How can a small protein grip a surface that is both greasy and charged? This site on glutathione S-transferase GST-6.0 mixes aromatic rings, which favor burial away from water, with acidic and basic side chains, which need water or a polar partner. All structures and binding effects here are predicted by computation, not measured.

Target sequence: MARIGQLAAPDQRGPAMTDHKLVFHYAPRSRASTLRILLDELGANYELKVHNAKAGDLQSPEYLKINPLGKVPALQDGETLITESIAIALHVADLYPEAGLTPGLTDPRRGAYLRWMLFYAASFEPAVVNKAFDTDIPRQIAPYCTYDAVMKTLAAQLEKAPHILGDQISAADIFWGSALRWTLMFDLVPDWPVFTEYAERITARPSFQRVLENEAVLDAEQEAAANPARIDAAS

Starting binder, a 73-residue minibinder: MPNYYKKASPETKEKIWKVLKEYARVLQKGKGADPQFANMSDHELFKYLLKKYGIEPKYEEDVQYLRSMFFVS

Each trial mutates the parent, the best design so far, and is compared with it. Mutated residues always belong to the binder, and the residues they touch belong to the target. Mutations come in threes, so explanations are inferences.

## Trial 1

Loop residue Tyr5 touches Phe186 and hydrogen-bonds to Asp187, His43 in helix 2 grazes Glu223, and Met69 in helix 3 rests on Phe186. What follows from Tyr5 to Asn, His43 to Tyr and Met69 to Gln?

Result: By the model, this design is far more likely to bind, and it becomes the parent. The binder shifts position. Asn5 hydrogen-bonds to the Leu184 backbone, Tyr43 to Glu223, and Gln69 to the Arg29 backbone while lying against Ser30 and Trp182. These polar anchors may secure the new arrangement.

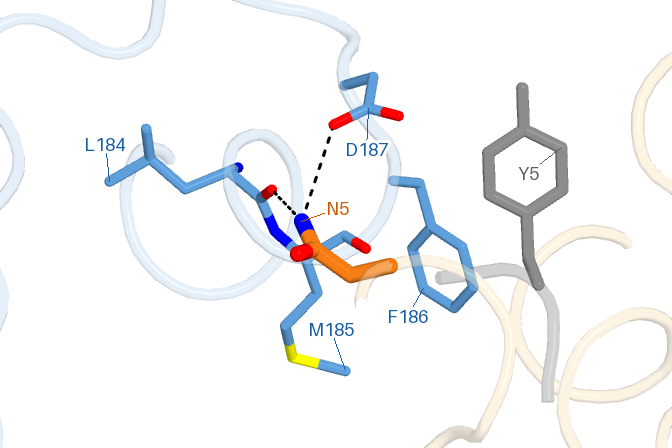
Tyr5 to Asn near target Leu184, Met185, Phe186 and Asp187, with the old binder overlaid on the new pose (old side chain gray, new orange, target blue). Only one of the repeated predictions is pictured each time, with dashes for its possible hydrogen bonds; some don't hold up in repeat predictions, and the text doesn't count them.

## Trial 2

Tyr4 touches Phe186 and Asp187, Leu20 in helix 1 meets Phe133, and Tyr43 contacts Lys54, Glu223 and Ala226. How do Tyr4 to Phe, Leu20 to Trp and Tyr43 to Lys fare?

Result: Binding becomes far less likely in the model. Phe4 leaves Asp187, and Lys43 pairs with Glu223 as binder Lys47 loses that partner. Trp20 hardly reaches Phe133, which binder Trp17 and Lys21 also release, suggesting that the bulk disturbs helix 1.

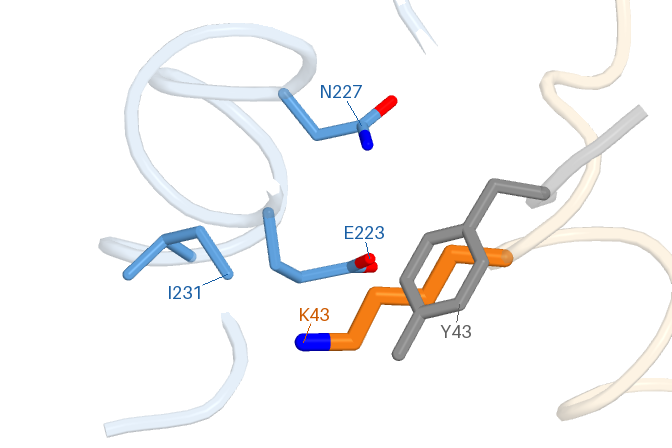
Tyr43 to Lys near target Glu223, Asn227 and Ile231, with the old binder overlaid on the new pose.

## Trial 3

Lys21 touches Phe133 and forms a salt bridge with Asp134. In helix 3, Gln64 hydrogen-bonds to Glu223, and Tyr65 to Arg181 while contacting Arg29 and Phe186. What happens with Lys21 to Ala, Gln64 to His and Tyr65 to Ser?

Result: The model finds this variant much less likely to bind. All three replacements merely brush the target, probably sacrificing both packing and polar bonds.

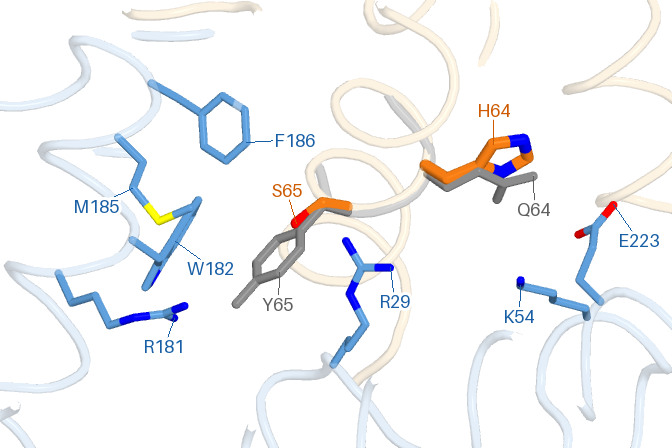
Tyr65 to Ser and Gln64 to His near target Arg29, Arg181, Phe186 and Glu223.

## Trial 4

Glu60 lies near Glu223 and pairs with Arg230. Phe70 nestles among Val129, Phe133, Trp182 and Leu188, and Ser73, at the tail, hydrogen-bonds to Arg31. What do Glu60 to Leu, Phe70 to Leu and Ser73 to Gly do?

Result: The predicted likelihood of binding is about unchanged, and the parent stays. Leu60 and Gly73 make little contact, while Leu70 keeps Phe133 and Trp182. New backbone hydrogen bonds to target Arg29 and Arg31, and relief of the Glu223 repulsion, may offset the losses.

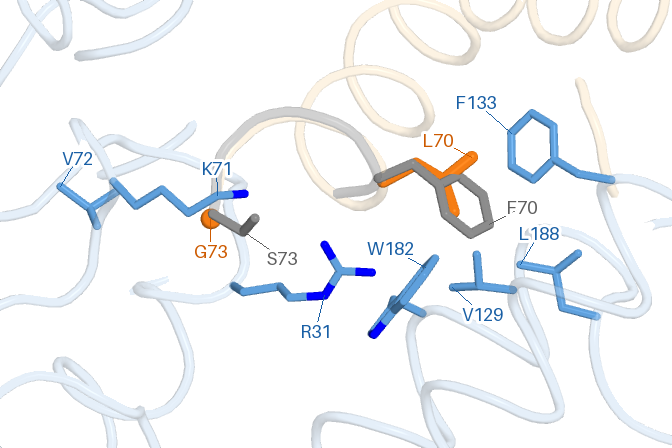
Phe70 to Leu and Ser73 to Gly near target Arg31, Phe133 and Trp182.

## Trial 5

Asp62 touches Phe186, Phe70 fills its hydrophobic pocket, and Phe71 leans on Phe133. What comes of Asp62 to Leu, Phe70 to Ile and Phe71 to Thr?

Result: The modelled chance of binding drops sharply. Leu62 keeps Phe186, but Ile70 loses Leu188 and Thr71 scarcely meets Phe133. Removing both rings probably leaves this greasy patch poorly covered.

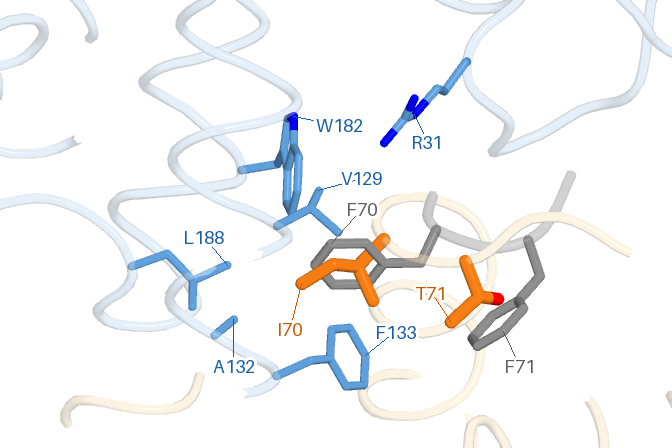
Phe70 to Ile and Phe71 to Thr near target Val129, Phe133, Trp182 and Leu188.

## Trial 6

Asn5 bonds to the Leu184 backbone, Lys47 pairs with Glu223, and Phe70 occupies its pocket. How does the binder respond to Asn5 to Tyr, Lys47 to Arg and Phe70 to Val?

Result: It is far less likely to bind, by the model, and shifts position. Tyr5 regains Phe186 and Asp187, but Arg47 and Val70 hold no lasting contact. Valine is probably too short for the pocket.

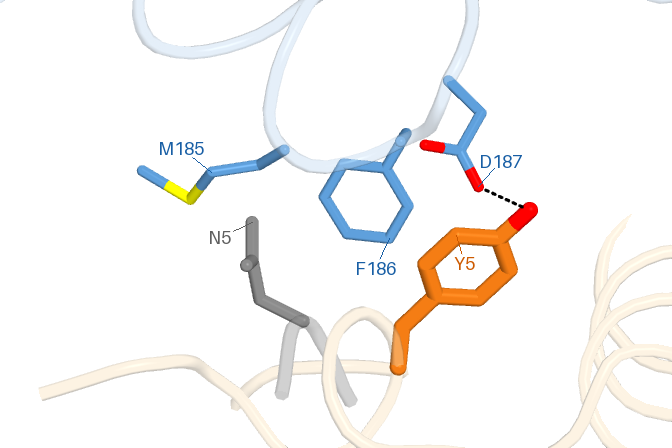
Asn5 to Tyr near target Met185, Phe186 and Asp187, with the old binder overlaid on the new pose.

## Trial 7

Lys21 pairs with Asp134, Gln64 bonds to Glu223, and Tyr65 spans Arg29, Arg181 and Phe186. What about Lys21 to Glu, Gln64 to Ala and Tyr65 to Ile?

Result: The model rates binding less likely. Glu21 keeps Phe133 but loses the salt bridge, Ala64 disengages, and Ile65 retains only Phe186. Packing alone seems a poor substitute for these polar bonds.

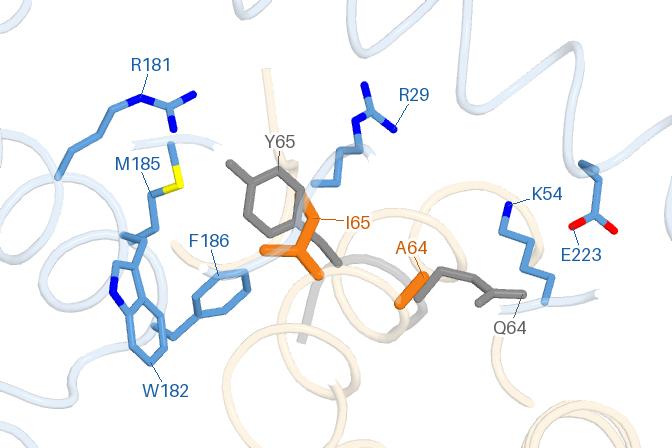
Tyr65 to Ile and Gln64 to Ala near target Arg29, Arg181, Phe186 and Glu223.

## Trial 8

Pro2 touches Met185, Glu61 forms a salt bridge with Arg29, and Phe71 contacts Phe133. Where do Pro2 to Ser, Glu61 to Ser and Phe71 to Arg lead?

Result: They give a design less likely to bind, by the model. Ser2 keeps Met185, Ser61 holds Arg29 only through its own backbone, and Arg71 leaves the target. The lost charge pair and aromatic contact are plausible causes.

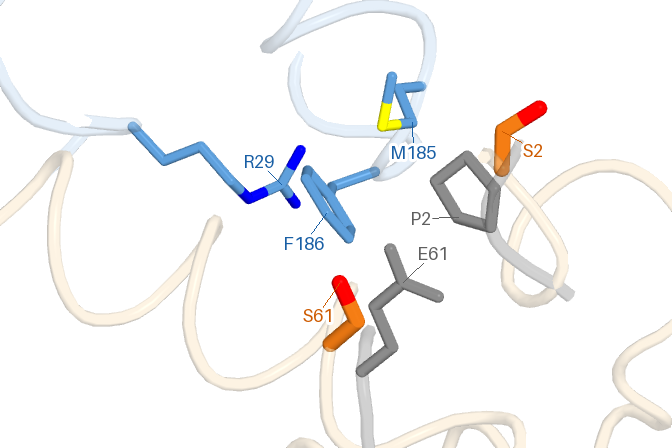
Glu61 to Ser and Pro2 to Ser near target Arg29, Met185 and Phe186.

## Trial 9

Asn5 touches Leu184 and Met185, Tyr43 contacts Lys54, Glu223 and Ala226, and Asp62 lies against Phe186. What follows from Asn5 to Tyr, Tyr43 to His and Asp62 to Gln?

Result: Binding is more likely, by the model, and this becomes the parent. Tyr5 and Gln62 rest on Phe186, His43 keeps Lys54 and Glu223, and binder Lys6 gains Leu184 and Asp187. Neutral glutamine may suit the ring better than a charged aspartate. With both reversions accepted, trial 1's Asn5 and Tyr43 appear dispensable.

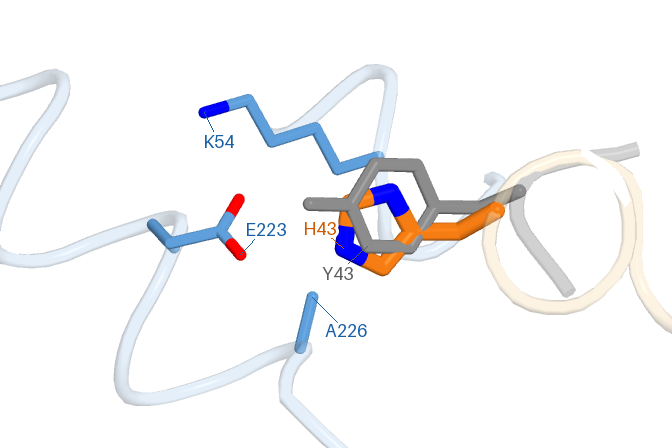
Tyr43 to His near target Lys54, Glu223 and Ala226.

## Trial 10

Lys6 bonds to the Leu184 backbone and pairs with Asp187 and Asp191. Leu20 touches Phe133, and Val72 touches Ser30 and Ala53. What do Lys6 to Glu, Leu20 to Tyr and Val72 to Ile bring?

Result: Predicted binding is much less likely. Tyr20 and Ile72 keep the same partners, but Glu6 loses all of its own, presumably repelled by the aspartates.

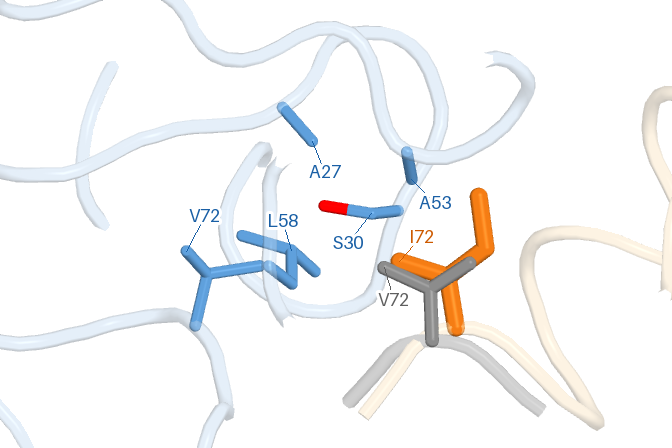
Val72 to Ile near target Ser30, Ala53 and Leu58.

## Trial 11

Tyr5 and Gln62 touch Phe186, while Ser73 hydrogen-bonds with Arg31 and Lys71. How do Tyr5 to Val, Gln62 to Phe and Ser73 to Asp fare?

Result: The model makes this design far less likely to bind. Phe62 adds Met185 and Asp73 forms a salt bridge with Arg31, but Val5 disengages and binder Lys6 loses Asp187. A loosened N-terminal loop may outweigh the gains.

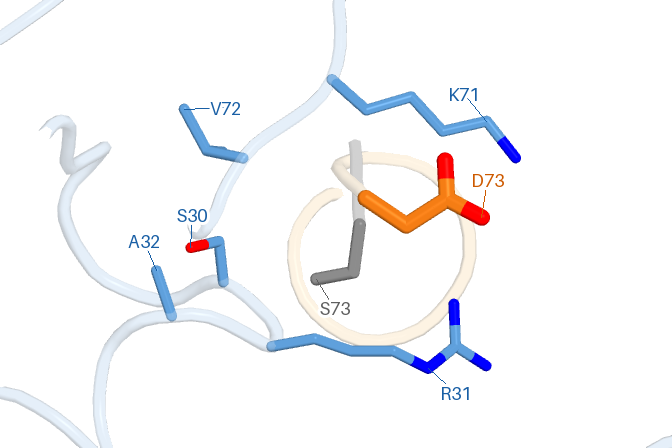
Ser73 to Asp near target Ser30, Arg31 and Lys71.

## Trial 12

Trp17 covers Ala132, Phe133 and Leu188, Glu61 pairs with Arg29, and Gln69 contacts Arg29, Ser30 and Trp182. What happens with Trp17 to Val, Glu61 to Lys and Gln69 to Trp?

Result: The likelihood of binding falls in the model. Trp69 swaps Arg29 for Arg31, Val17 only skims Ala132, and Lys61 loses contact. Lost hydrophobic cover and like charges facing each other probably both contribute.

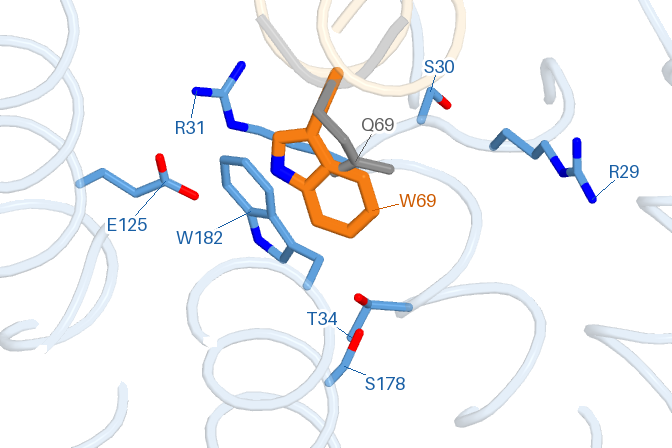
Gln69 to Trp near target Arg29, Ser30, Arg31 and Trp182.

## Trial 13

Leu66 touches Trp182 and Phe186, Phe70 sits in its pocket, and Ser73 holds Arg31 and Lys71. What comes of Leu66 to Ser, Phe70 to Trp and Ser73 to Glu?

Result: By the model, the variant is less likely to bind. Trp70 adds Val128 and Ala132, but Ser66 loses Trp182 and Glu73 loses its hydrogen bonds. The larger ring apparently cannot compensate.

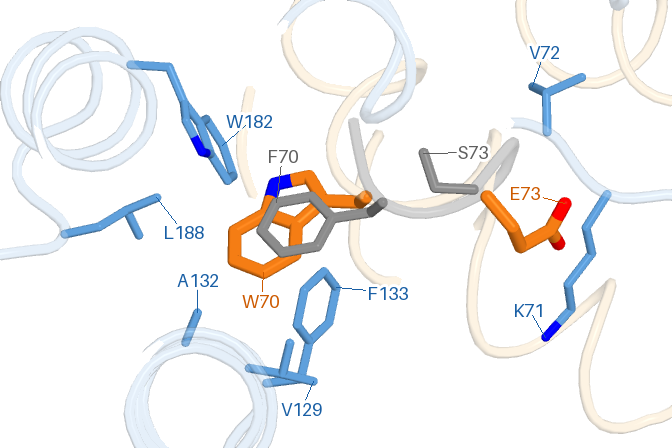
Phe70 to Trp and Ser73 to Glu near target Lys71, Ala132, Phe133 and Trp182.

## Trial 14

Met1 grazes Arg29 and Met185, Trp17 covers Ala132, Phe133 and Leu188, and Val72 meets Ser30 and Ala53. What about Met1 to Tyr, Trp17 to Ser and Val72 to Met?

Result: Binding is predicted to be less likely. Tyr1 stays peripheral, Met72 keeps only Ala53, and Ser17 hardly touches anything. As in trial 12, a small residue at 17 probably exposes hydrophobic surface.

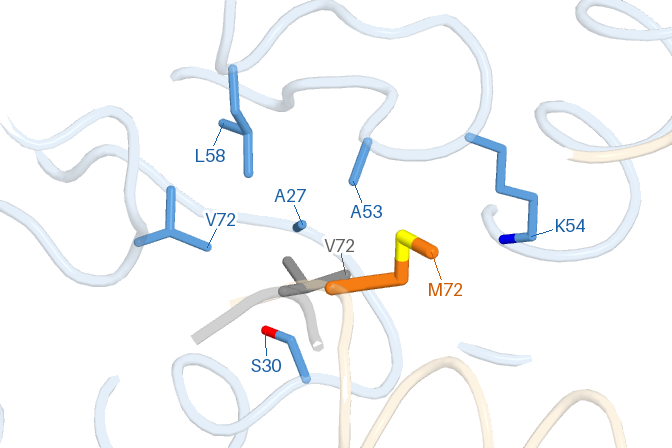
Val72 to Met near target Ser30, Ala53 and Leu58.

## Trial 15

Leu20 touches Phe133, Gln64 now just brushes Lys54 and Glu223, and Phe70 fills its pocket. Where do Leu20 to Phe, Gln64 to Lys and Phe70 to Tyr lead?

Result: The model puts the chance of binding lower. Phe20 and Tyr70 keep the same partners, and Lys64 pairs with Glu223 while binder Lys47 lets go. The contacts offer no clear explanation.

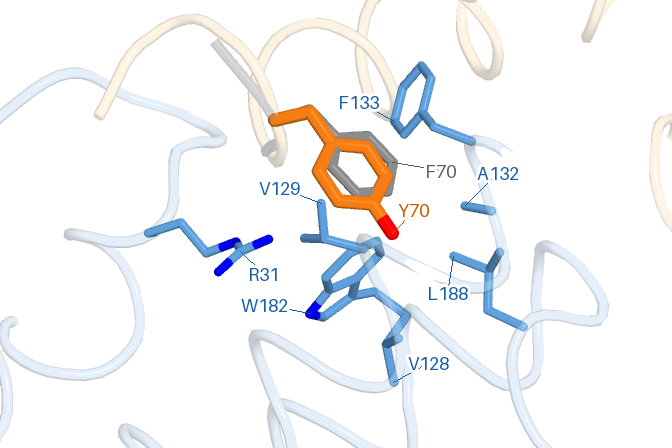
Phe70 to Tyr near target Val129, Phe133, Trp182 and Leu188.

## Trial 16

Glu61 pairs with Arg29, Phe70 lies in its pocket, and Ser73 bonds with Arg31 and Lys71. What do Glu61 to Tyr, Phe70 to Leu and Ser73 to Tyr do?

Result: This design is much less likely to bind, by the model. Tyr61 and Leu70 have no stable contact, and Tyr73 moves to Ala53. Since Leu70 is tolerated in trial 4, the tyrosines may be unseating helix 3.

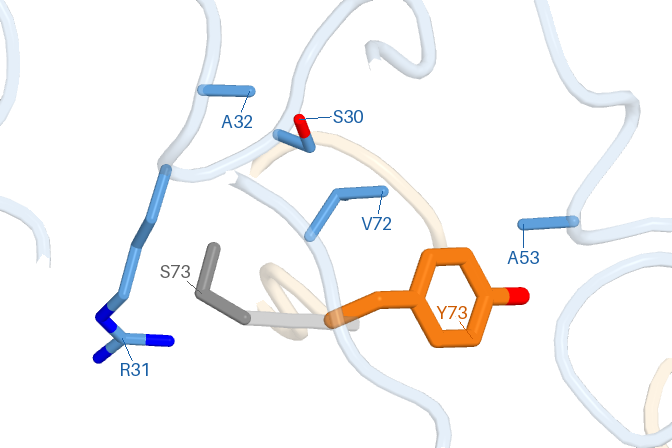
Ser73 to Tyr near target Ser30, Arg31 and Ala53.

## Trial 17

Tyr5 touches Phe186, Tyr65 contacts Arg29, Arg181, Trp182 and Phe186, and Phe70 occupies its pocket. How do Tyr5 to His, Tyr65 to Val and Phe70 to Leu fare?

Result: The modelled likelihood of binding declines. His5 keeps Phe186 and bonds to the Met185 backbone, but Val65 retains only Arg29, and Leu70 loses Val129 and Leu188. Valine probably lacks tyrosine's reach and hydroxyl.

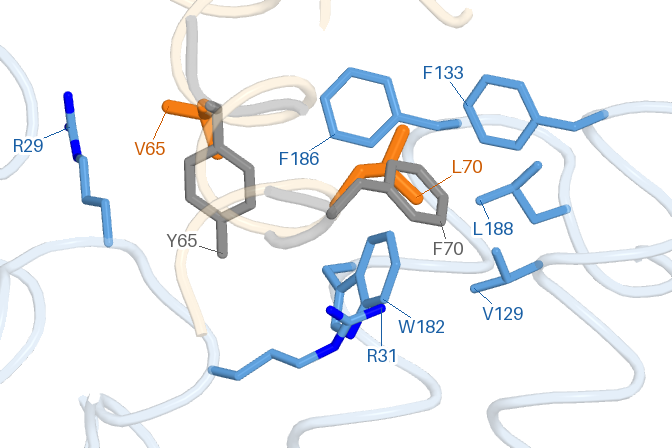
Phe70 to Leu and Tyr65 to Val near target Arg29, Phe133, Trp182 and Phe186.

## What the target wants

The best design comes from trial 9: MPNYYKKASPETKEKIWKVLKEYARVLQKGKGADPQFANMSDHELFKYLLKKYGIEPKYEEQVQYLRSQFFVS

It differs from the start only by Asp62 to Gln and Met69 to Gln, neither tested alone. By the model, it is far more likely to bind, with a confidently predicted interface.

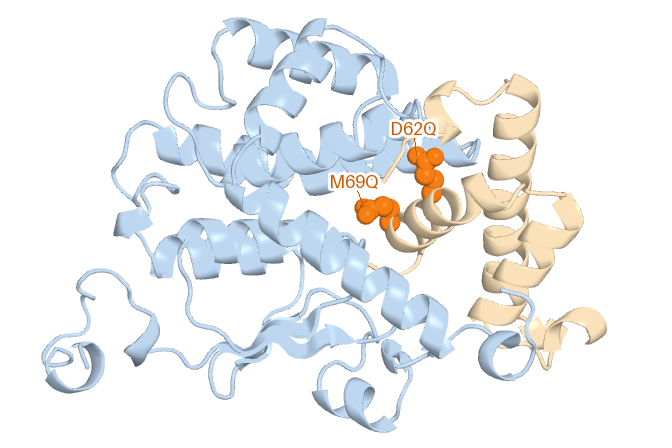
The final complex, with the target pale blue, the binder pale orange and side chains that differ from the start as orange spheres.

The predictions favor hydrophobic cover for target Val129, Phe133, Trp182 and Leu188, supplied by binder Trp17, Leu20, Leu66, Phe70 and Phe71. Binder Tyr65 adds both a ring against target Phe186 and a hydrogen bond to Arg181. Neutral amides suit binder position 62, beside target Phe186, and position 69, at the target's Arg29 backbone.

Around this core they favor matched charges: binder Lys6 and Lys13 with target Asp187, binder Lys21 with Asp134, binder Lys47 with Glu223, and binder Glu61 with Arg29.

They argue against shrinking binder positions 17 and 65, reversing the charge at 6, 21 or 61, enlarging 20 or 73, and placing valine or isoleucine at 70, although each was tried only alongside other mutations.